Supplementary note: substitutions in a 68-residue minibinder against shikimate kinase

The target is shikimate kinase from Actinomycetes, an enzyme of the pathway that makes aromatic amino acids. No binding has been measured for anything described here; structures and outcomes alike are computed.

Target sequence: MRQPAAAEQRGDGRNIVLIGPMGSGKSTVGAALARRLHRPHVDSDHFFVARHGPIPAYFSLHGEQVFRAEEENIVAELLDSPRPSVISLGGGSVLSPRTRELLRDQLVILLDLTEHQAALRLGDGSTRPILGAHPVEAWKRIYAEREQIYRDCADIVMTPDDAHIDVRVDHIVRALNTTSRRDPSV

Starting design: MSFLEKLDELIDEMFDDLSDDEKEEIKKFMRKFLKEQGVMNNPEDIDVAKDIIELIKPYLIKIVKEKQ

The two are predicted to dock like this:
């Protein structure tokens, strides 16, 4: 096995955190990236579901505020893990000021998405309670509200592209190698 | 051996100082979480599962001890 992790283990020590809008592929890209880097991958929404059951049901029963508070706690727990990993966050996680503060100590990658790509990926929106009956229009409004927050959190912005997952991961690894060498962790 | 049988055995070994009830709680959580992660379908998935368990082991211990 090659020794690709020496720079990542030795010099950085940070988690790689994927953020971005609904439909950007954070979990799929996260899993593939983690496999390439020989690191675990966890998704905060998957963790939520394992603990509490389906998000739409939880959201309906308890409301958004209670959901966001628990989401924030789960993200904090995952970021405090004992070893560097790849962590994918739900699209609304960056709304939490506490989460944004914790992300300052991490290596944050925005996986960006165009409206057109979102339309192709979201289907009817029935599994995403924030989208409602008109999913692309809701996605646009939500993205407009969050775009600047995503960009302010991110150390690396991956522009939208249609490439196969392996090519997308190659681009991310190249960007990580450039960013990690400059390590600005002051 | 099936993936799930391997997972149960792995958890028994990694948490051998916990009670049977505590280990069963961990197995239930991990089956749900690995299903959500898509980590259940082929032999190499057990190595991925082990890495995930090691990553979140402090959380797993915390939740079973807080339920007591």
């Amino acid at each position: 096995m090659r020794q690709p992790a020496a720079a990542e283990q030795r010099g950085d020590g940070r988690n790689i955190v994927l953020i971005g809008p609904m439909g950007s592929g954070k979990s799929t890209v996260g899993a593939a990236l983690a496999r390439r880097l020989h690191r675990p991958h966890v998704d905060s929404d998957h963790f939520f579901v394992a603990r509490h059951g389906p998000i739409p049901a939880y959201f309906s029963l308890h409301g958004e505020q209670v959901f966001r508070a628990e989401e924030e706690n789960i993200v904090a727990e995952l970021l405090d893990s004992p070893r560097p990993s790849v962590i994918s966050l739900g699209g609304g996680s960056v709304l939490s000021p506490r989460t944004r503060e914790l992300l300052r100590d991490q290596l944050v990658i925005l996986l960006d998405l165009t409206e057109h790509q979102a339309a192709l990926r979201l289907g009817d929106g029935s599994t995403r309670p924030i989208l409602g009956a008109h999913p692309v229009e809701a996605w646009k409004r939500i993205y407009a509200e969050r775009e600047q927050i995503y960009r302010d959190c991110a150390d690396i912005v991956m522009t939208p592209d249609d490439a196969h997952i392996d090519v997308r991961v190659d681009h991310i690894v190249r960007a990580l190698n450039t960013t990690s060498r400059r390590d600005p962790s002051v | 051996m099936s993936f799930l049988e391997k997972l149960d055995e792995l958890i028994d070994e990694m948490f051998d100082d916990l009670s049977d009830d505590e280990k069963e709680e961990i197995k239930k959580f991990m089956r749900k979480f690995l299903k959500e992660q898509g980590v259940m379908n082929n032999p190499e998935d057990i190595d991925v599962a082990k890495d995930i368990i090691e990553l979140i082991k402090p959380y797993l211990i915390k939740i079973v001890k807080e339920k007591q």

The starting design meets the target with its second and third helices. In helix 2, the binder's Phe29 packs on the target's Phe47, Ala50 and Arg51, and Phe33 packs on Val42, His46, Phe47 and Ala50. Lys32 rests on Ala50, Glu36 lies against His46 and Val49, and Gln37 hydrogen-bonds to His41, Asp43 and His46. In helix 3, Leu55 packs on Pro40, Val42, Ser81 and Ser85, while Ile56 and Tyr59 meet Phe47. Charge pairs join the binder's Glu54 to the target's Arg83 and Lys62 to Glu77. Tyr59 also hydrogen-bonds to Arg51, on which Ile63 packs. Each mutant below is compared with the best design so far, which at first is this one.

Mutant 1. The substitution is E36T, in the middle of helix 2. Glu36 packs on the target's His46 and Val49, and its backbone hydrogen-bonds to His46. The mutant underperforms in silico by a wide margin, so the starting design remains the best design so far. Thr36 has no reliably predicted placement against the target. A likely reason is size: threonine is shorter and offers less surface to His46 and Val49.

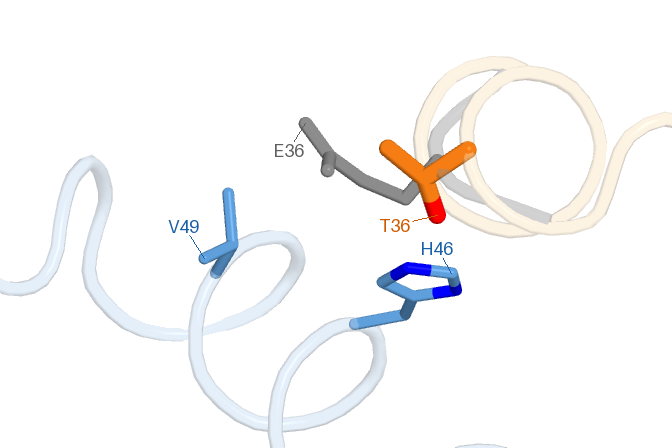
Close-up of E36T near the target's His46 and Val49, with the old side chain in gray, the new one in orange and the target's residues in blue. Only one of the repeated predictions is pictured each time, with dashes for its possible hydrogen bonds; the text follows the consensus of the predictions, so the two can differ.

Mutant 2. Three substitutions come together: F29M and E36Q in helix 2, and I63L in helix 3. Phe29 packs on the target's Phe47, Ala50 and Arg51, Glu36 on His46 and Val49, and Ile63 on Arg51. Predicted binding is sharply reduced, and the starting design is kept. None of the three new residues is placed with confidence, so the model cannot say which of them does the harm.

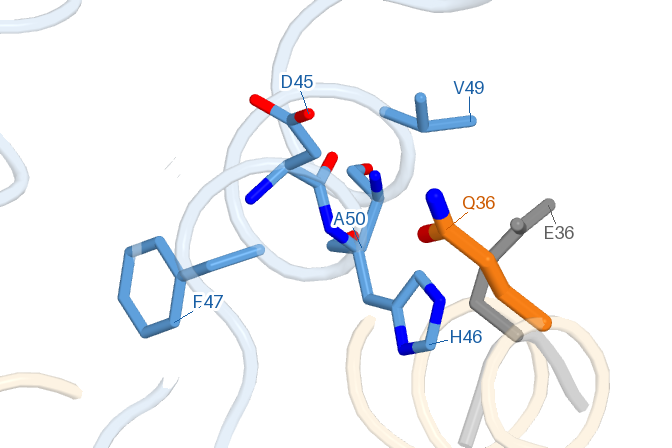
Close-up of E36Q, laid onto the earlier design's pose, with the target's Asp45, His46, Phe47, Val49 and Ala50.

Mutant 3. K32R and E36L are combined, both in helix 2. Lys32 packs on the target's Ala50; Glu36 packs on His46 and Val49, with its backbone bonded to His46. This mutant is far superior by the score and becomes the best design so far. Arg32 still packs on Ala50 and adds a side-chain hydrogen bond to that residue's backbone. Leu36 keeps every contact of Glu36, though Gln37 no longer packs on His46, nor Asp51 on Pro40. Leucine's nonpolar side chain probably suits Val49 better than a charged one, but the pair is not separated here.

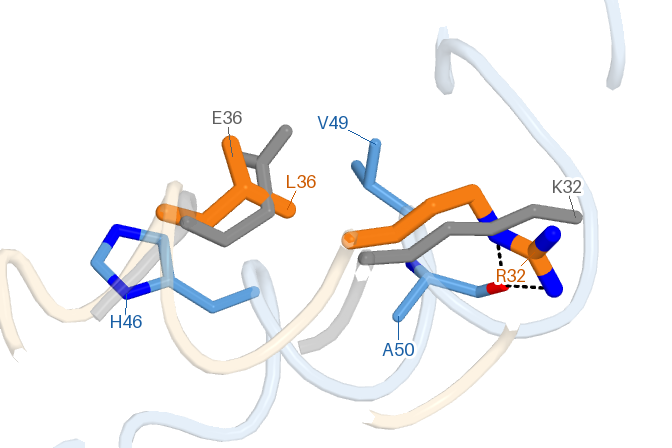
Close-up of E36L and K32R with the target's His46, Val49 and Ala50.

Mutant 4. The substitutions are S2N in the N-terminal loop, and L55M and K62R in helix 3. Ser2 has no steady contact with the target, Leu55 now packs on Pro40, Ser81 and Ser85, and Lys62 forms a salt bridge with Glu77. Computed binding goes up, and all three substitutions are carried forward. Met55 keeps its predecessor's contacts and also reaches the target's Val42 and Ile87, Arg62 preserves the salt bridge, and Asn2 still touches nothing steadily. The longer methionine may fill this part of the surface better, although its share of the gain is not isolated.

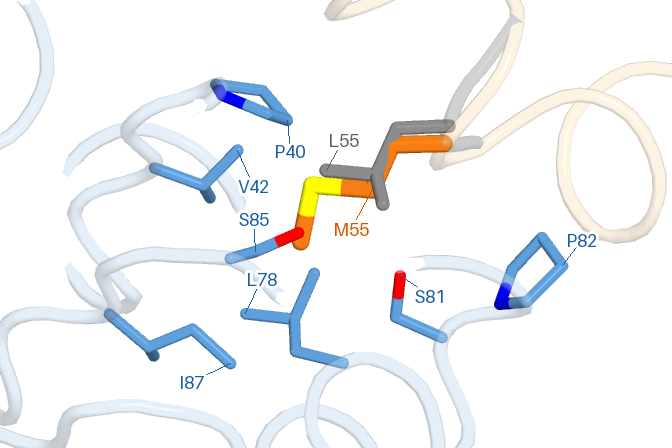
Close-up of L55M with the target's Pro40, Val42, Leu78, Ser81, Pro82, Ser85 and Ile87.

Mutant 5. I56L is a single substitution in helix 3, where Ile56 packs on the target's Phe47. The mutant is inferior by the score, and the best design so far stands. Leu56 still packs on Phe47, and the binder's Gln37 and Pro58 even gain packing on His46 and Pro82. The contacts therefore do not explain the loss.

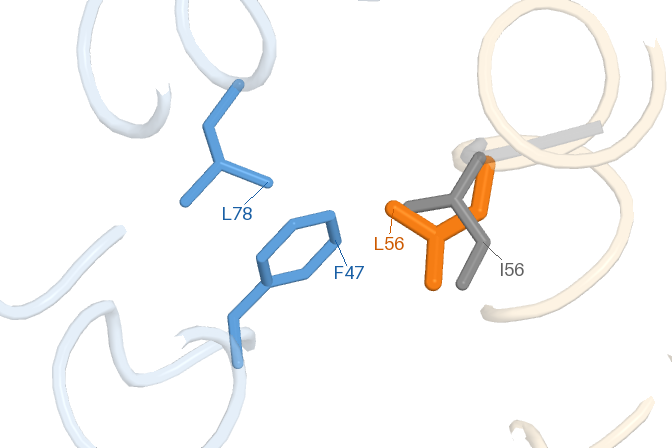
Close-up of I56L with the target's Phe47 and Leu78.

Mutant 6. D51E and I56M are both in helix 3. Asp51 packs on the target's Arg83 and forms a salt bridge with it; Ile56 packs on Phe47. Computed binding goes down steeply, and neither substitution is kept. Glu51 retains the salt bridge but not the packing, Met56 still meets Phe47, and Met55 loses Pro40. The extra length of glutamate may disturb a close fit beside Arg83, though I56M could equally be at fault.

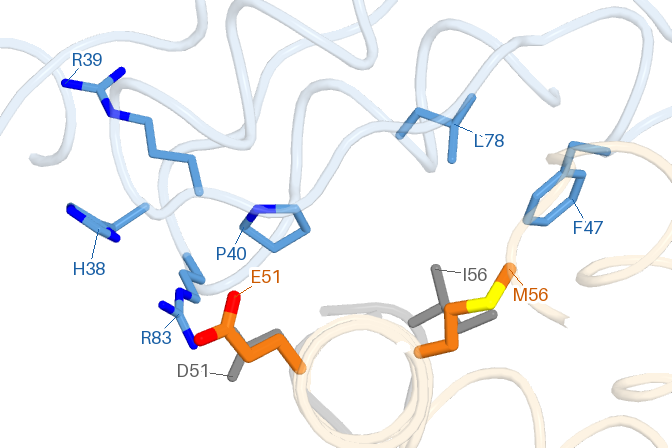
Close-up of D51E and I56M with the target's His38, Arg39, Pro40, Phe47, Leu78 and Arg83.

Mutant 7. F29R and Q37I in helix 2 are joined by Y59W in helix 3. Phe29 packs on the target's Phe47, Ala50 and Arg51; Gln37 hydrogen-bonds to His41, Asp43 and His46; Tyr59 packs on Phe47 and Arg51 and hydrogen-bonds to Arg51. The mutant falls far short of the best design so far by the score, and that design is retained. No new residue has a dependable placement. Arg29 would bring positive charge close to the target's Arg51, and Ile37 cannot form side-chain hydrogen bonds, but the three effects cannot be told apart.

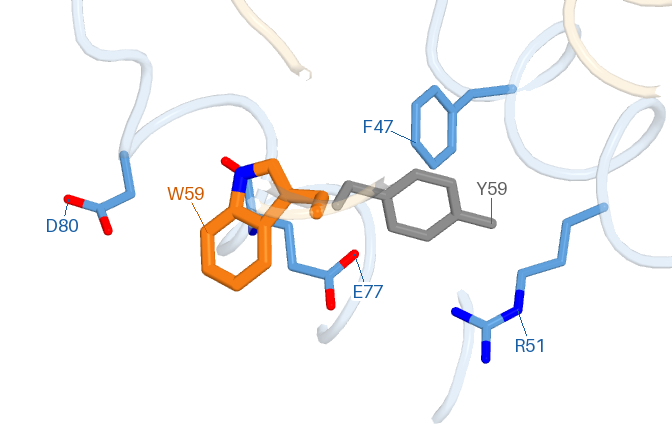
Close-up of Y59W, laid onto the earlier design's pose, with the target's Phe47, Arg51, Glu77 and Asp80.

Mutant 8. F33H in helix 2 is paired with E54A in helix 3. Phe33 packs on the target's Val42, His46, Phe47 and Ala50, and Glu54 forms a salt bridge with Arg83. Predicted binding is greatly reduced, leaving the best design so far in place. His33 loses Ala50 but keeps the other three contacts, while Ala54 has only a marginal contact with Arg83. Alanine carries no charge to pair with that arginine, which may account for part of the loss.

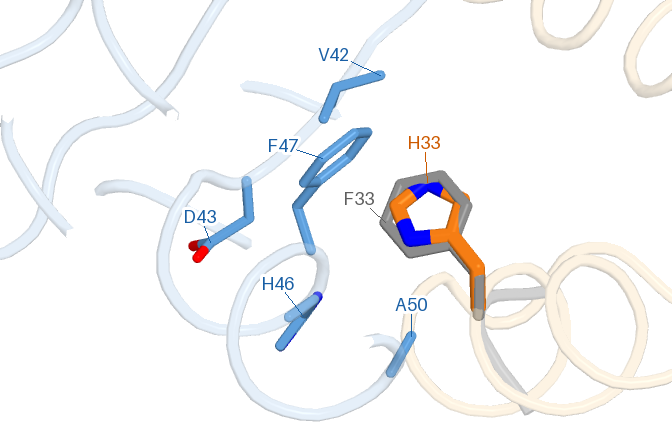
Close-up of F33H with the target's Val42, Asp43, His46, Phe47 and Ala50.

Mutant 9. E54V and Y59W both fall in helix 3. Glu54 forms a salt bridge with the target's Arg83; Tyr59 packs on Phe47 and Arg51 and hydrogen-bonds to the latter. In silico the mutant underperforms badly, and it is set aside. Neither new side chain is confidently positioned. Valine cannot replace the charge pair, but the part played by Trp59 remains unknown.

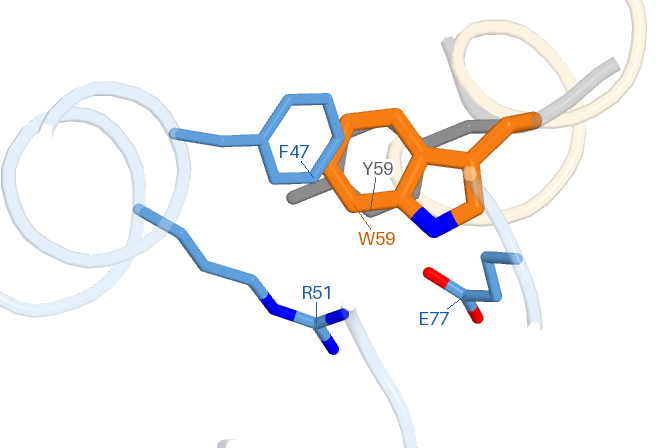
Close-up of Y59W, laid onto the earlier design's pose, with the target's Phe47, Arg51 and Glu77.

Mutant 10. Y59K alone replaces the tyrosine that packs on the target's Phe47 and Arg51 and hydrogen-bonds to Arg51. Predicted binding is essentially unchanged, and the best design so far keeps Tyr59. Lys59 packs on Glu77 instead. Nearby, the binder's Ile63 now packs on Phe47, and Glu66 forms a salt bridge with Arg51. These gains may offset the lost tyrosine contacts.

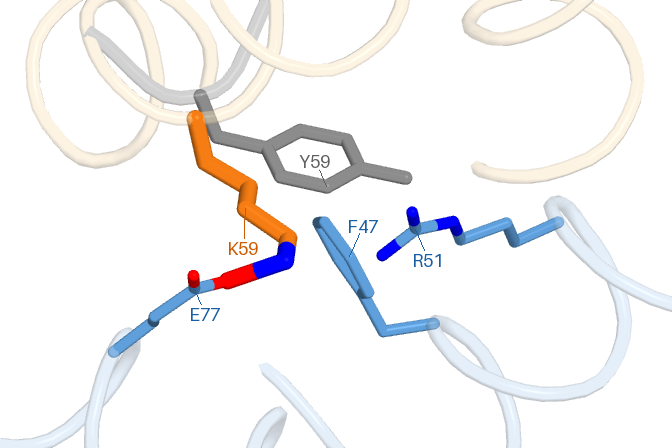
Close-up of Y59K with the target's Phe47, Arg51 and Glu77.

Mutant 11. F33L and Q37L in helix 2 accompany I63M in helix 3. Phe33 packs on the target's Val42, His46, Phe47 and Ala50, Gln37 hydrogen-bonds to His41, Asp43 and His46, and Ile63 makes only slight contact with Arg51. The mutant is far inferior by the score and is not adopted. Leu33 loses Val42, Leu37 packs on Val42 and His46 without any hydrogen bond, and Met63 has no steady contact. Met55 also loses Ser81, while Pro58 gains Pro82. Leaving polar groups on the target unpaired at position 37 is one plausible cost among several.

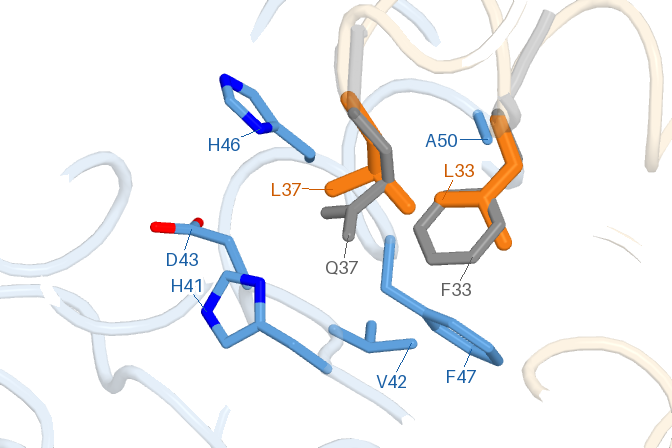
Close-up of F33L and Q37L with the target's His41, Val42, Asp43, His46, Phe47 and Ala50.

Mutant 12. L36N is a single substitution in helix 2. Leu36 packs on the target's His46, Val49 and Ala50, and its backbone hydrogen-bonds to His46. Computed binding drops markedly, so Leu36 stays. Asn36 keeps the backbone bond and the packing on His46 but loses Val49 and Ala50, even as the binder's Glu66 gains a salt bridge with Arg51. A shorter, polar side chain is probably a poor match for those two nonpolar residues.

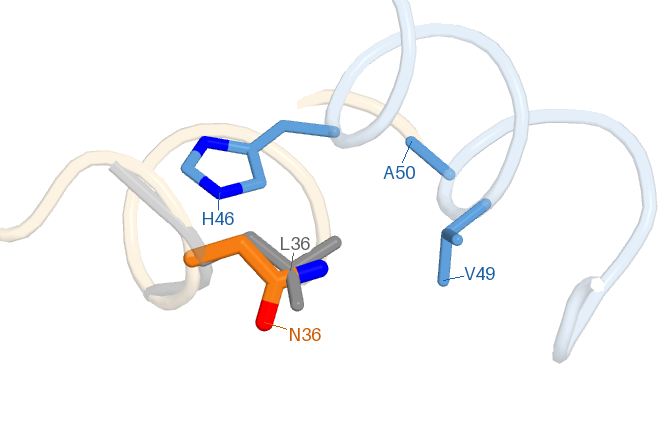
Close-up of L36N with the target's His46, Val49 and Ala50.

Mutant 13. D51N and E54V change two acidic residues of helix 3, both of which form salt bridges with the target's Arg83. By the score this mutant is much inferior, and both acids are retained. Neither replacement is placed with confidence. Both remove negative charge facing Arg83, which likely matters, though not necessarily equally at the two positions.

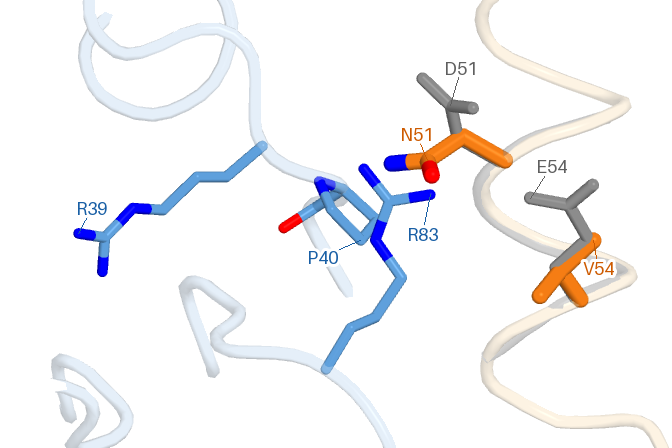
Close-up of D51N and E54V, laid onto the earlier design's pose, with the target's Arg39, Pro40 and Arg83.

Mutant 14. M55L and Y59W are made together in helix 3. Met55 packs on the target's Pro40, Val42, Ser81, Ser85 and Ile87; Tyr59 packs on Phe47 and Arg51 and hydrogen-bonds to Arg51. Predicted binding is heavily reduced, and the best design so far does not change. Neither new residue settles into a reliable position. Leucine was present at position 55 in earlier designs with a well-defined interface, so the bulky Trp59 is the likelier problem, but this is not shown separately.

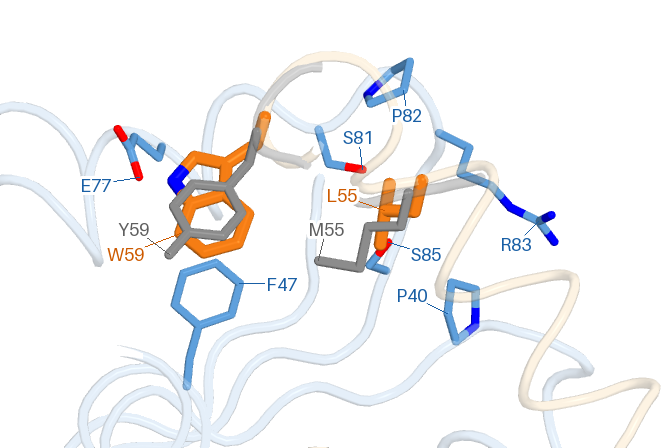
Close-up of M55L and Y59W, laid onto the earlier design's pose, with the target's Pro40, Phe47, Glu77, Ser81, Pro82, Arg83 and Ser85.

Mutant 15. Y59I is another single substitution at the helix 3 position where Tyr59 packs on the target's Phe47 and Arg51 and hydrogen-bonds to Arg51. The mutant outperforms the best design so far in silico and takes its place. Ile59 packs on Phe47, Glu77 and Leu78, and the binder's Glu66 forms a salt bridge with Arg51. Y59K also brought that salt bridge, without a gain, so the nonpolar packing of isoleucine on Phe47 and Leu78 is the more likely reason.

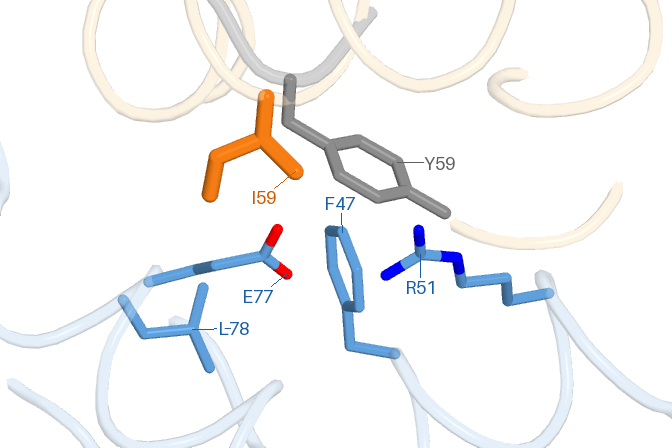
Close-up of Y59I with the target's Phe47, Arg51, Glu77 and Leu78.

Mutant 16. V39I lies in the loop between helices 2 and 3, and I63Q in helix 3. Val39 has no steady contact with the target, whereas Ile63 packs on Arg51. The score barely moves, and the best design so far is left as it is. Ile39 also lacks steady contact. Gln63 hydrogen-bonds to Arg51, but the salt bridge from Glu66 to that same arginine disappears, so one polar contact may simply replace another.

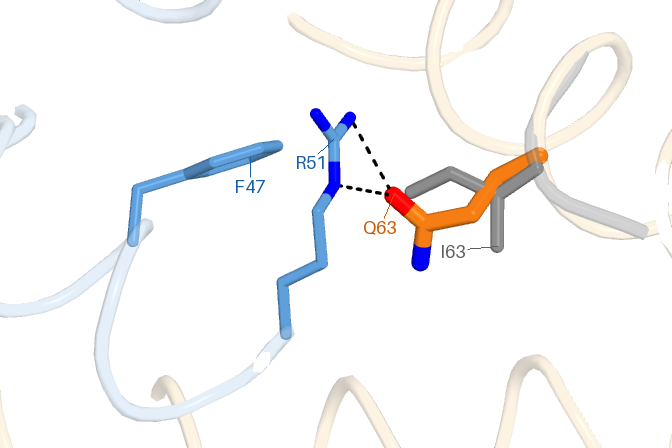
Close-up of I63Q with the target's Phe47 and Arg51.

Mutant 17. F33L in helix 2 is combined with I56L in helix 3. Phe33 packs on the target's Val42, His46, Phe47 and Ala50, and Ile56 on Phe47. The mutant underperforms in silico and is not carried forward. Leu33 loses Val42, Leu56 keeps Phe47, and Glu66 loses its salt bridge with Arg51, despite new packing by the binder's Gln37, Asp51 and Pro58 on His46, Pro40 and Pro82. Leucine is smaller than phenylalanine and lacks its ring, which may weaken this contact; I56L also scored worse alone, in an earlier background.

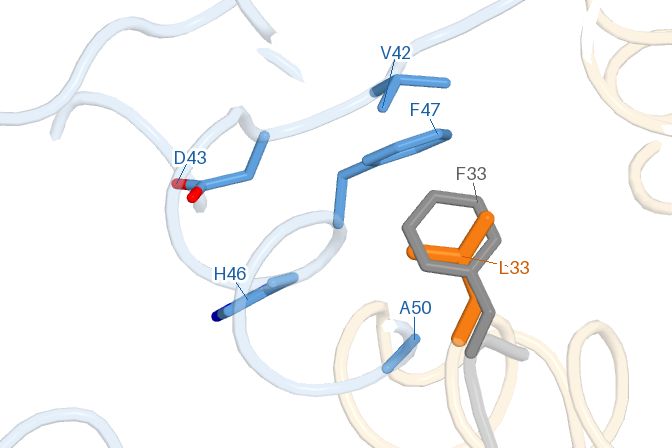
Close-up of F33L with the target's Val42, Asp43, His46, Phe47 and Ala50.

The best design overall is mutant 15, which differs from the start by S2N, K32R, E36L, L55M, Y59I and K62R. Its predicted binding is far better than that of the starting design.

Final design: MNFLEKLDELIDEMFDDLSDDEKEEIKKFMRRFLKLQGVMNNPEDIDVAKDIIEMIKPILIRIVKEKQ

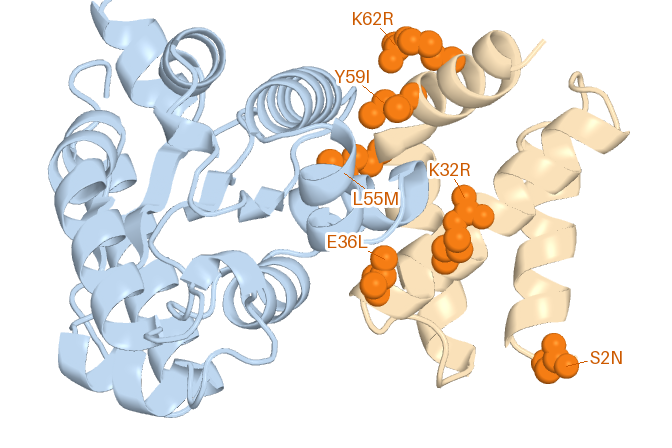
The whole final complex, with the target in pale blue, the binder in pale orange, and the side chains that differ from the start shown as orange spheres.

What this target wants from a binder, as far as the predictions go, is a nonpolar core framed by well-placed polar and charged groups. The clearest lesson is at position 36, beside the target's His46, Val49 and Ala50: leucine is favored, while threonine and asparagine each do badly alone. At position 59, near Phe47 and Leu78, isoleucine is favored over tyrosine, and lysine scores about the same as tyrosine. Tryptophan there appears only in poor combinations, so it is best treated with caution. Isoleucine is preferred to leucine at position 56, for reasons the contacts do not reveal.

Other lessons are less certain, because the substitutions came together. Phenylalanine at 29 and 33 appears worth keeping against Phe47 and Ala50, and methionine at 55 suits the surface around Pro40, Val42 and Ile87. Gln37 seems valuable for its hydrogen bonds to His41, Asp43 and His46. The predictions also favor acids at 51 and 54 facing Arg83, with aspartate rather than glutamate at 51, and a basic residue at 62 facing Glu77. Arginine at 32 accompanies a large predicted gain. Position 63, beside Arg51, seems more tolerant, since glutamine there costs little. What to avoid, on this evidence, is a short or polar side chain at 36, and probably the loss of negative charge near Arg83.